A glutamate on a helix, with phenylalanines nearby, marks the site studied here on a bacterial STAS domain-containing protein. Beside the helices lies a loop running from leucine and proline into charged residues. The binder is a nanobody. Every structure and every effect on binding described here is a computed prediction, and none has been measured.

Target: MIHVKERVLNGGTIAVMVDGVLDEAGVMVLKDVFGQHLPEKRKVLLDLEGVVHVTREGIGFLYEIREAVNITNLPEFVKLETRARKI

Starting nanobody: QVQLVESGGGSVQAGGSLRLSCVASGDTDIIRMMGWFRQAPGKEREGVAALNKKFGWTYYADSVKGRFTVSLDNAKNTVYLQMNSLKPEDTALYYCAAGRIFTRDILEPSKYDYWGQGTQVTVSA

Folding the sequences together gives this model.
């Protein structure tokens, strides 16, 4: 189960805060959220502080958006899980 | 290595329509974004429309928004540019491009790794 909160920061950046498990269902939620902002050329900050687990599908999604979204608070366990993807 | 071949350019009167096609071949699995760029005589190459290949998110220059539509047929590795309500200022050499990394600067030519040879679009008053 994933919970997502959105907040507009100073300068118009969209902060997307995520809690829980980033799995295939969570990717679908984030795809919809980012689909509302990225085509409008908005800056997006993805905050993963509240994430307790990331599946293979979640890691693939993070890799795909790595240069389009500012990813912050990436958990250490995710960094270890991405060694095969050269992150 | 990726090869891109554009087609569909031509001459039309103002208000007319054209559809450009770009077929990608080679190592197409490495492509993460595709886009259309144009260059008029005496001007810099500029981004027109682009998309993220995996999720289909589309991007448009302000000058073409509402008139042009970019789309992708993944099965054919073909990206399209539907150009409606054409204006003389749309006259340019149109290029297809592909990039290996999806980035927020998707309309910036410098972010693209592979380029087609271009197809001419001419719009007369």
């Amino acid at each position: 189960m994933i919970h997502v909160k959105e907040r507009v920061l100073n300068g118009g950046t969209i902060a997307v805060m995520v809690d829980g498990v980033l799995d295939e269902a969570g990717v679908m939620v984030l795809k919809d959220v980012f689909g509302q902002h990225l085509p409008e050329k908005r800056k997006v900050l993805l905050d993963l502080e509240g994430v307790v687990h990331v599946t293979r599908e979640g890691i693939g999604f993070l890799y795909e958006i790595r240069e389009a979204v500012n990813i912050t608070n990436l958990p250490e366990f995710v960094k270890l899980e991405t060694r095969a993807r050269k992150i | 290595q990726v090869q891109l071949v554009e087609s569909g350019g031509g001459s039309v009167q103002a208000g007319g329509s054209l559809r450009l096609s770009c077929v990608a071949s080679g190592d197409t699995d490495i492509i993460r974004m595709m886009g259309w760029f144009r260059q008029a005589p005496g001007k810099e190459r500029e981004g027109v429309a682009a998309l993220n290949k995996k999720f289909g998110w589309t991007y448009y220059a302000d000058s073409v928004k509402g008139r042009f539509t970019v789309s992708l047929d993944n099965a054919k590795n073909t990206v399209y540019l539907q150009m409606n309500s054409l204006k003389p200022e749309d006259t340019a050499l149109y290029y297809c491009a592909a990039g290996r990394i999806f980035t927020r600067d998707i309309l910036e030519p410098s972010k693209y790794d592979y380029w087609g040879q271009g197809t001419q679009v001419t719009v007369s008053a």

Numbering is sequential along each chain, without an antibody scheme. Each design edits the incumbent, the best so far, and is compared with it. Edited residues belong to the binder, and the residues they touch belong to the target.

Problem. Thr58 in CDR2 grazes Pro39, and Phe102 in CDR3 packs against Leu38 and Ala68. Estimate whether Thr58 to Trp with Phe102 to Trp improves, impairs or maintains binding.

Solution. Likely impairs it greatly, so the starting nanobody stays. No reliable pose emerges. Either bulky ring may crowd the interface.

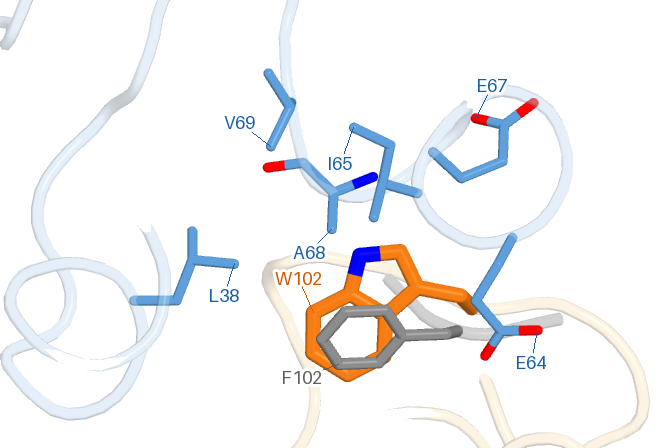
Phe102 to Trp overlaid on the incumbent's pose near target Leu38 and Ala68, with the old side chain gray, the new orange and target residues blue. Throughout, dashed lines are the polar contacts of just the one model drawn; the text goes by what most predictions agree on, which may be fewer bonds.

Problem. Thr103 in CDR3 hydrogen-bonds to the Glu67 backbone. Should I expect Thr103 to Val with Thr58 to Lys, beside Pro39, to leave binding intact or change it?

Solution. Expect a change for the better, and both edits are kept. Lys58 still grazes Pro39, while Val103 lightly touches Glu67 and Ala68. The hydrogen bond seems dispensable, but the contacts do not explain the gain.

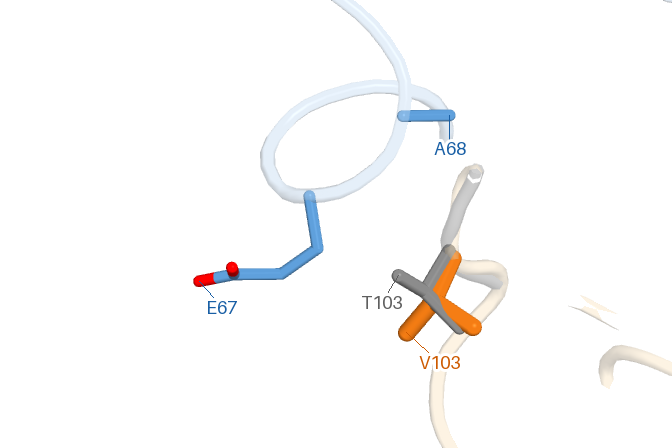
Thr103 to Val beside target Glu67 and Ala68.

Problem. Met33 in CDR1 and Lys53 in CDR2 have no consistent target contact. Are Met33 to Gln and Lys53 to Thr predicted to strengthen or weaken binding?

Solution. Predicted to strengthen it, and both are kept. Neither new residue settles against the target. Binder Arg32 adds packing to its salt bridge with Glu64, while binder Asn52 loses its hydrogen bond there. The loops may have shifted subtly.

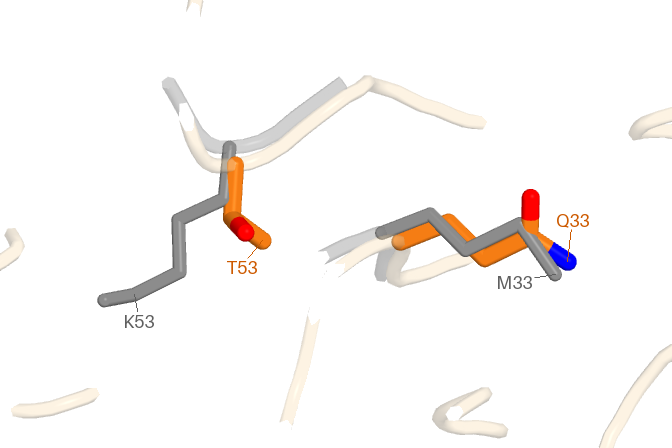
Met33 to Gln and Lys53 to Thr, with no target residue close enough to draw.

Problem. Tyr59 in CDR2 rests on Leu38 and Pro39, and Phe102 on Leu38 and Ala68. Estimate how Tyr59 to Leu with Phe102 to Asn affects binding.

Solution. Likely impairs it greatly, and the incumbent stands. Leu59 packs against Pro39 and Lys41, Asn102 only brushes Glu64, Glu67 and Ala68, and binder Trp57 loses Lys31. Uncovering the nonpolar Leu38 is a plausible cost.

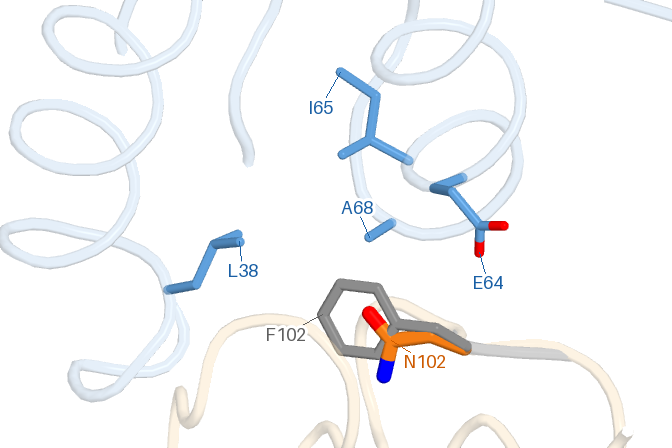
Phe102 to Asn near target Leu38, Glu64 and Ala68.

Problem. Phe55 in CDR2 contacts Lys31, Phe61 and Glu64. Arg104 in CDR3 packs against Ala68 and the like-charged Lys43, and its backbone hydrogen-bonds to that of Glu67. Should I expect Phe55 to Gly with Arg104 to Glu to change binding?

Solution. Expect a change much for the worse, with no dependable pose, so neither is kept. Glutamate might suit Lys43, but losing the Phe55 ring could outweigh that.

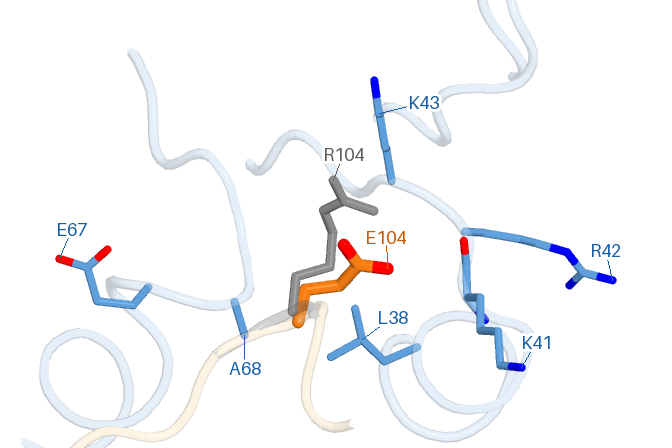
Arg104 to Glu overlaid on the incumbent's pose near target Lys43 and Glu67.

Problem. Trp57 in CDR2 spans Lys31, Phe34, Gly35, Leu38 and Pro39, and Ile101 in CDR3 leans on Glu67. Are Trp57 to Met and Ile101 to His predicted to strengthen or weaken binding?

Solution. Predicted to weaken it sharply, and both are dropped. His101 keeps Glu67, but Met57 holds only Phe34. Backbone hydrogen bonds from binder Tyr60 to Lys41 and binder Arg104 to Glu67 also vanish. A flexible chain probably covers this broad patch less well than a ring.

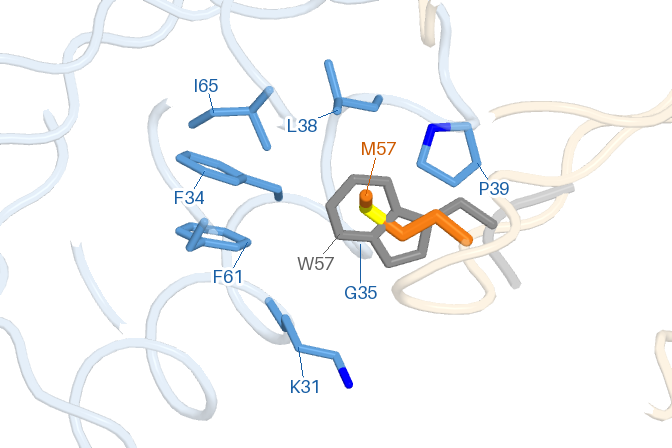
Trp57 to Met near target Phe34, Gly35, Leu38 and Pro39.

Problem. Arg32 in CDR1 forms a salt bridge with Glu64, and Arg104 lies against Lys43 and Ala68. Estimate the effect on binding of Arg32 to Tyr with Arg104 to Trp.

Solution. Likely a large impairment, so the incumbent remains. Trp104 adds packing on Lys41 and Arg42 and a hydrogen bond to the Arg42 backbone. Tyr32 touches Glu64 without pairing charges, a loss that may outweigh those additions.

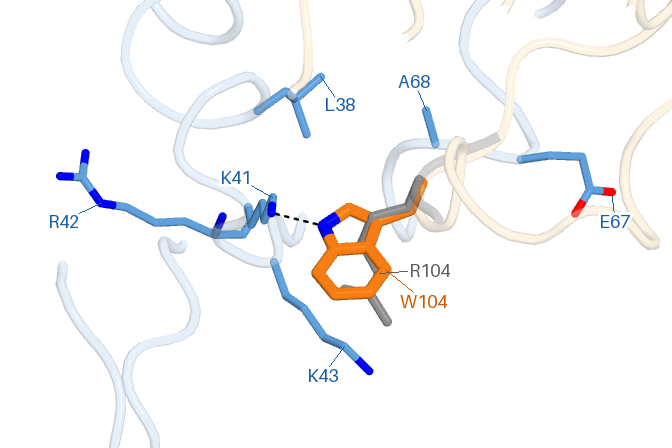
Arg104 to Trp beside target Lys41, Arg42 and Lys43.

Problem. Arg32 pairs with Glu64, Trp57 covers the Phe34 patch, Arg104 meets Lys43, and Leu107 in CDR3 grazes Lys41. Should I expect Arg32 to Leu, Trp57 to Tyr, Arg104 to Gly and Leu107 to Ile to leave binding intact?

Solution. Expect it to become much worse, and none is kept. The prediction finds no convincing pose. Several contacts are disturbed together, so this says little about tyrosine alone.

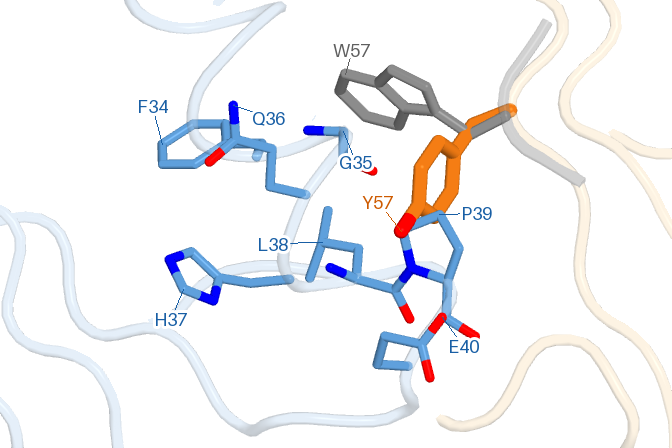
Trp57 to Tyr overlaid on the incumbent's pose near target Phe34, Leu38 and Pro39.

Problem. Asp29 in CDR1, Asn52 in CDR2 and Arg100 in CDR3 now lack stable target contacts, while Arg104 sits by Lys43. Are Asp29 to Ser, Asn52 to Ser, Arg100 to Lys and Arg104 to His predicted to strengthen or weaken binding?

Solution. Predicted to strengthen it, and all four carry forward. Only His104 engages the target, keeping the old packing and backbone bond while adding packing and a hydrogen bond at Arg42. Binder Phe55 gains Ile65, Val103 settles on Glu67, and Phe102 leaves Leu38. A mostly neutral histidine plausibly eases repulsion from Lys43, though its share of the gain is unknown.

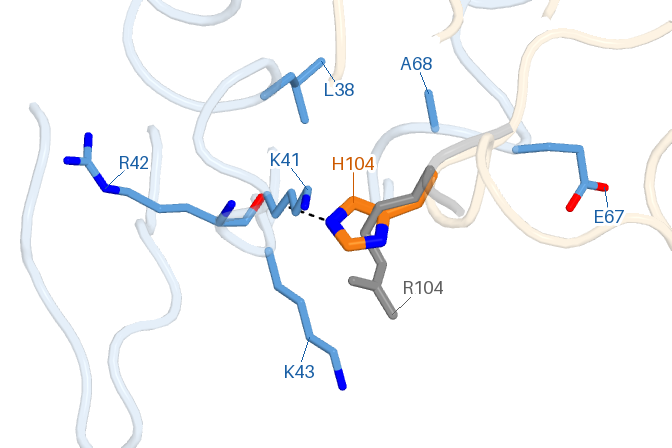
Arg104 to His beside target Arg42, Lys43 and Glu67.

Problem. Trp57 lies across Phe34 and Leu38, and Phe102 rests on Ala68. Estimate whether Trp57 to Thr with Phe102 to Arg improves, impairs or maintains binding.

Solution. Likely impairs it severely, with no trustworthy pose, so both are discarded. Small or charged replacements probably suit these nonpolar surfaces poorly.

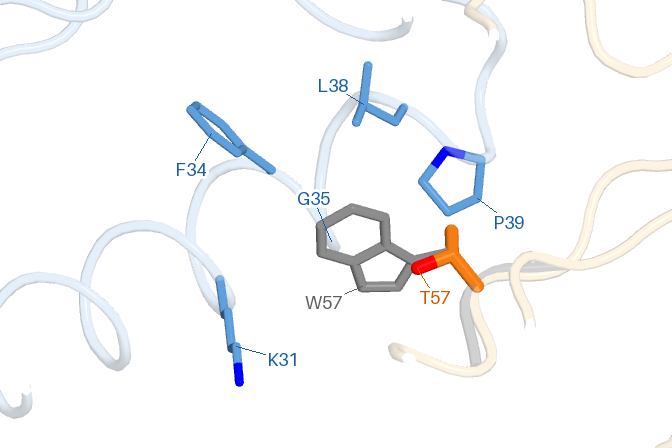
Trp57 to Thr overlaid on the incumbent's pose near target Phe34 and Leu38.

Problem. Arg32 pairs with Glu64, Trp57 and Tyr59 share Leu38 and Pro39, and Phe102 touches Ala68. Should I expect Arg32 to Gln, Trp57 to Asp, Tyr59 to Met and Phe102 to Leu to change binding?

Solution. Expect a steep change for the worse, leaving the incumbent in place. No pose is credible. Removing three rings and a salt bridge likely leaves too little to anchor the nanobody.

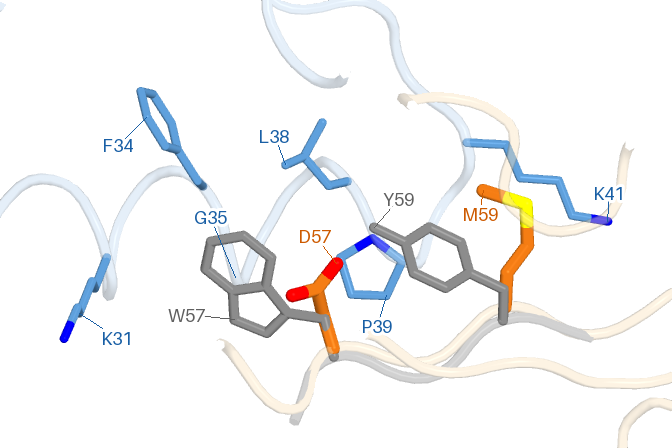
Trp57 to Asp and Tyr59 to Met overlaid on the incumbent's pose near target Leu38 and Pro39.

Problem. Arg32 contacts Glu64, and Ile101 contacts Glu67. Are Arg32 to Lys and Ile101 to Lys predicted to strengthen or weaken binding?

Solution. Predicted to weaken it greatly, with no reliable pose, and neither is kept. Placing positive charges by glutamates is apparently insufficient. Arginine's geometry or isoleucine's packing may matter more.

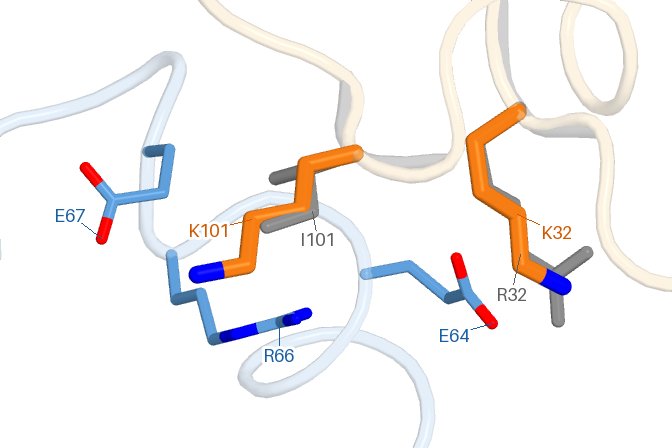
Arg32 to Lys and Ile101 to Lys overlaid on the incumbent's pose near target Glu64 and Glu67.

Problem. Lys54 in CDR2 packs against Glu64, and Trp57 stretches from Lys31 to Pro39. Estimate how Lys54 to Pro with Trp57 to Phe affects binding.

Solution. Likely maintains it, and the incumbent is retained. Pro54 only skims Glu64. Phe57 loses Lys31 but keeps Phe34, Gly35, Leu38 and Pro39, suggesting that a smaller ring can cover the essential patch.

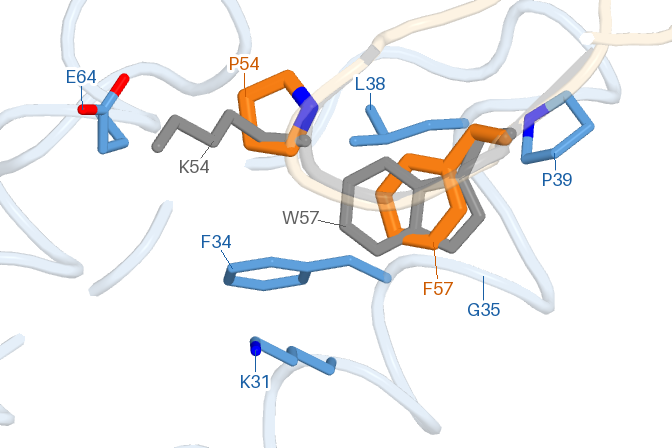
Trp57 to Phe and Lys54 to Pro near target Phe34, Leu38 and Glu64.

Problem. Tyr59 covers Leu38 and Pro39, and Ile101 meets Glu67. Should I expect Tyr59 to Lys with Ile101 to Val to leave binding intact or change it?

Solution. Expect a change for the worse, so both are dropped. Val101 keeps Glu67, and binder Phe102 regains Leu38. Lys59 trades Leu38 for Lys41, as leucine did, suggesting that a ring fits this position better.

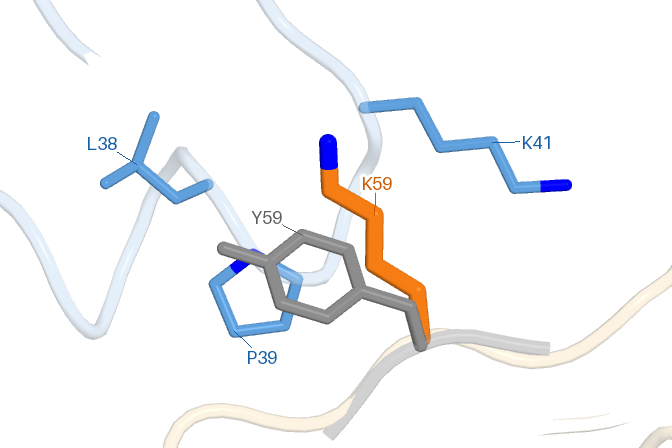
Tyr59 to Lys beside target Leu38, Pro39 and Lys41.

Problem. Ser52 has no steady partner, Lys58 grazes Pro39, Val103 touches Glu67, and His104 lies against Arg42, Lys43 and Ala68. Are Ser52 to His, Lys58 to Thr, Val103 to Thr and His104 to Arg predicted to strengthen or weaken binding?

Solution. Predicted to weaken it greatly, and none is kept. Both threonines keep their predecessors' contacts. His52 hydrogen-bonds to Glu64, but binder Arg32 and Lys54 stop packing there, and Phe55 loses Ile65. Arg104 loses Arg42 and returns positive charge beside Lys43. That repulsion, or crowding at Glu64, could explain the drop.

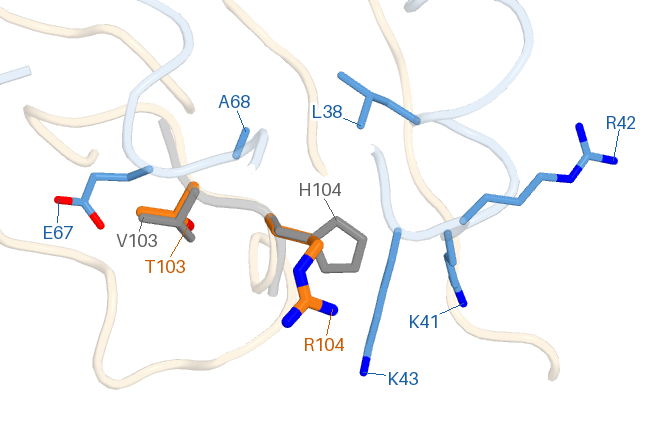
His104 to Arg and Val103 to Thr near target Arg42, Lys43 and Glu67.

Problem. Phe55 contacts Lys31, Phe61, Glu64 and Ile65, and Tyr59 contacts Leu38 and Pro39. Estimate the effect on binding of Phe55 to Ile with Tyr59 to Lys.

Solution. Likely a large impairment, with no dependable pose, so the incumbent stands. The earlier Lys59 design held its pose, which hints that branched isoleucine cannot replace the flat ring at 55.

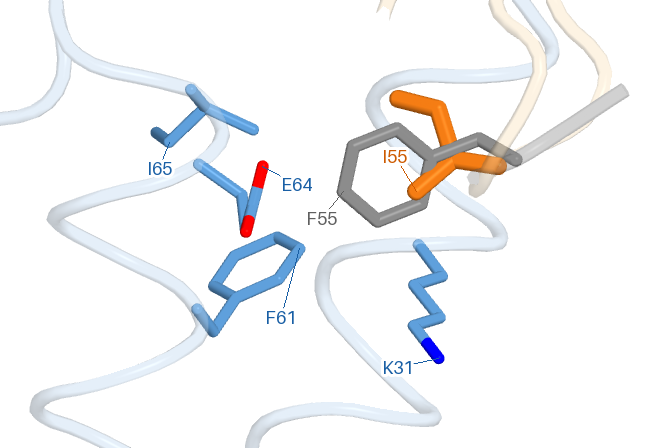
Phe55 to Ile overlaid on the incumbent's pose near target Phe61 and Ile65.

Problem. Arg32 bridges to Glu64, and Ile101 rests against Glu67. Should I expect Arg32 to Lys with Ile101 to Asp to change binding?

Solution. Expect it to become far worse, with no convincing pose, and both are rejected. Aspartate may repel Glu67, but lysine here fared as poorly. The shared Lys32, or the loss of nonpolar packing at 101, fits both results.

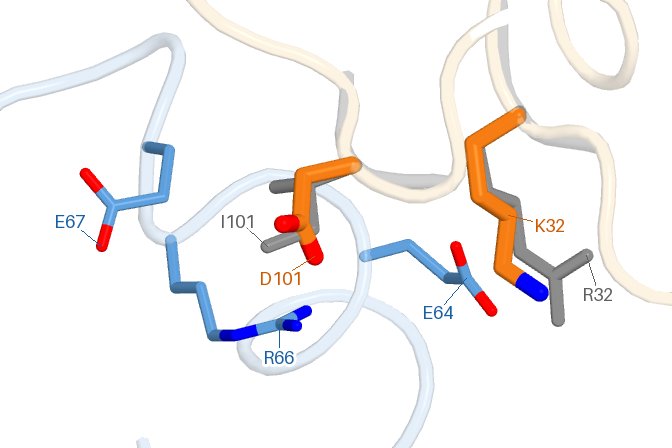
Arg32 to Lys and Ile101 to Asp overlaid on the incumbent's pose near target Glu64 and Glu67.

Problem. Lys54 and Phe55 both meet Glu64, Tyr59 covers Leu38 and Pro39, and His104 contacts Arg42, Lys43 and Ala68. Are Lys54 to Tyr, Phe55 to His, Tyr59 to Phe and His104 to Gly predicted to strengthen or weaken binding?

Solution. Predicted to weaken it, so none carries forward. Phe59 preserves the tyrosine's contacts. Tyr54 merely brushes Lys31, His55 keeps only Lys31 and Phe61, and Gly104 retains just the backbone bond to Glu67. Thinner packing on both helix and loop is the probable cost.

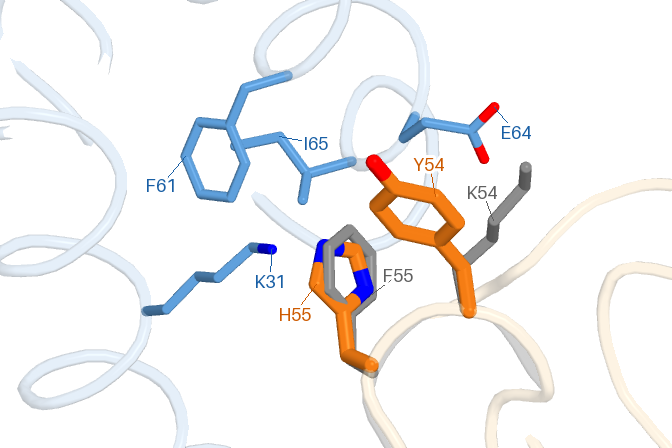
Phe55 to His and Lys54 to Tyr near target Lys31, Phe61 and Glu64.

Problem. Arg32 pairs with Glu64, and Lys58 grazes Pro39. Estimate whether Arg32 to Pro with Lys58 to Met improves, impairs or maintains binding.

Solution. Likely impairs it, and the incumbent stays. Met58 still skims Pro39, but Pro32 has no stable contact, and binder Val103 stops packing on Glu67. The salt bridge probably helps, although a pose survives without it.

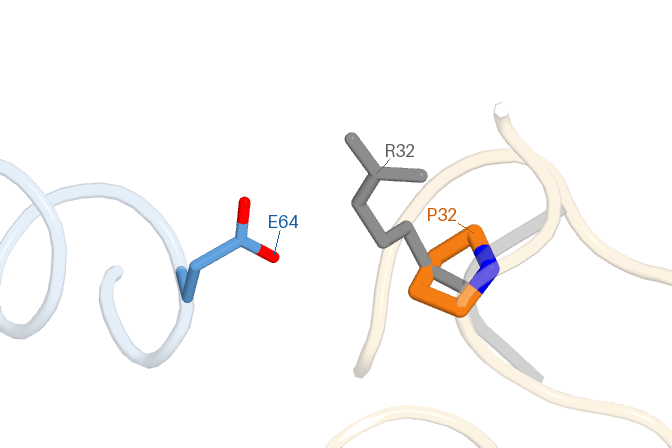
Arg32 to Pro beside target Glu64.

The best design overall is the incumbent from the ninth problem, with a confidently modelled interface and predicted binding far better than at the start. It carries Asp29 to Ser, Met33 to Gln, Asn52 to Ser, Lys53 to Thr, Thr58 to Lys, Arg100 to Lys, Thr103 to Val and Arg104 to His.

Final nanobody: QVQLVESGGGSVQAGGSLRLSCVASGDTSIIRQMGWFRQAPGKEREGVAALSTKFGWKYYADSVKGRFTVSLDNAKNTVYLQMNSLKPEDTALYYCAAGKIFVHDILEPSKYDYWGQGTQVTVSA

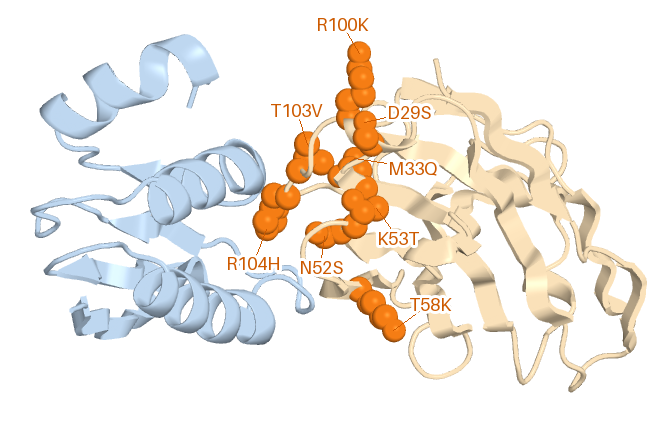
The final complex, with the target pale blue, the binder pale orange and side chains that differ from the start as orange spheres.

Because edits always came in groups, preferences at single positions remain inferences. The predictions favor an aromatic core in the binder: Phe55 against target Phe61 and Ile65, Trp or Phe at 57 over target Phe34 through Pro39, and a ring at 59 on target Leu38 and Pro39. They favor binder Arg32 paired with target Glu64, and nonpolar Ile101, Phe102 and Val103 along target Glu67 and Ala68. At binder position 104 they favor a mostly neutral histidine that can hydrogen-bond to the target's Arg42 backbone. The framework completes the modelled interface, with binder Tyr60 and Asp62 meeting target Lys41, and binder Lys65 pairing with target Glu40.

The predictions argue against replacing the core rings with non-aromatic side chains, putting charge at binder positions 101 or 102, or returning arginine beside target Lys43. An added hydrogen bond does not appear to repay lost packing or a lost salt bridge.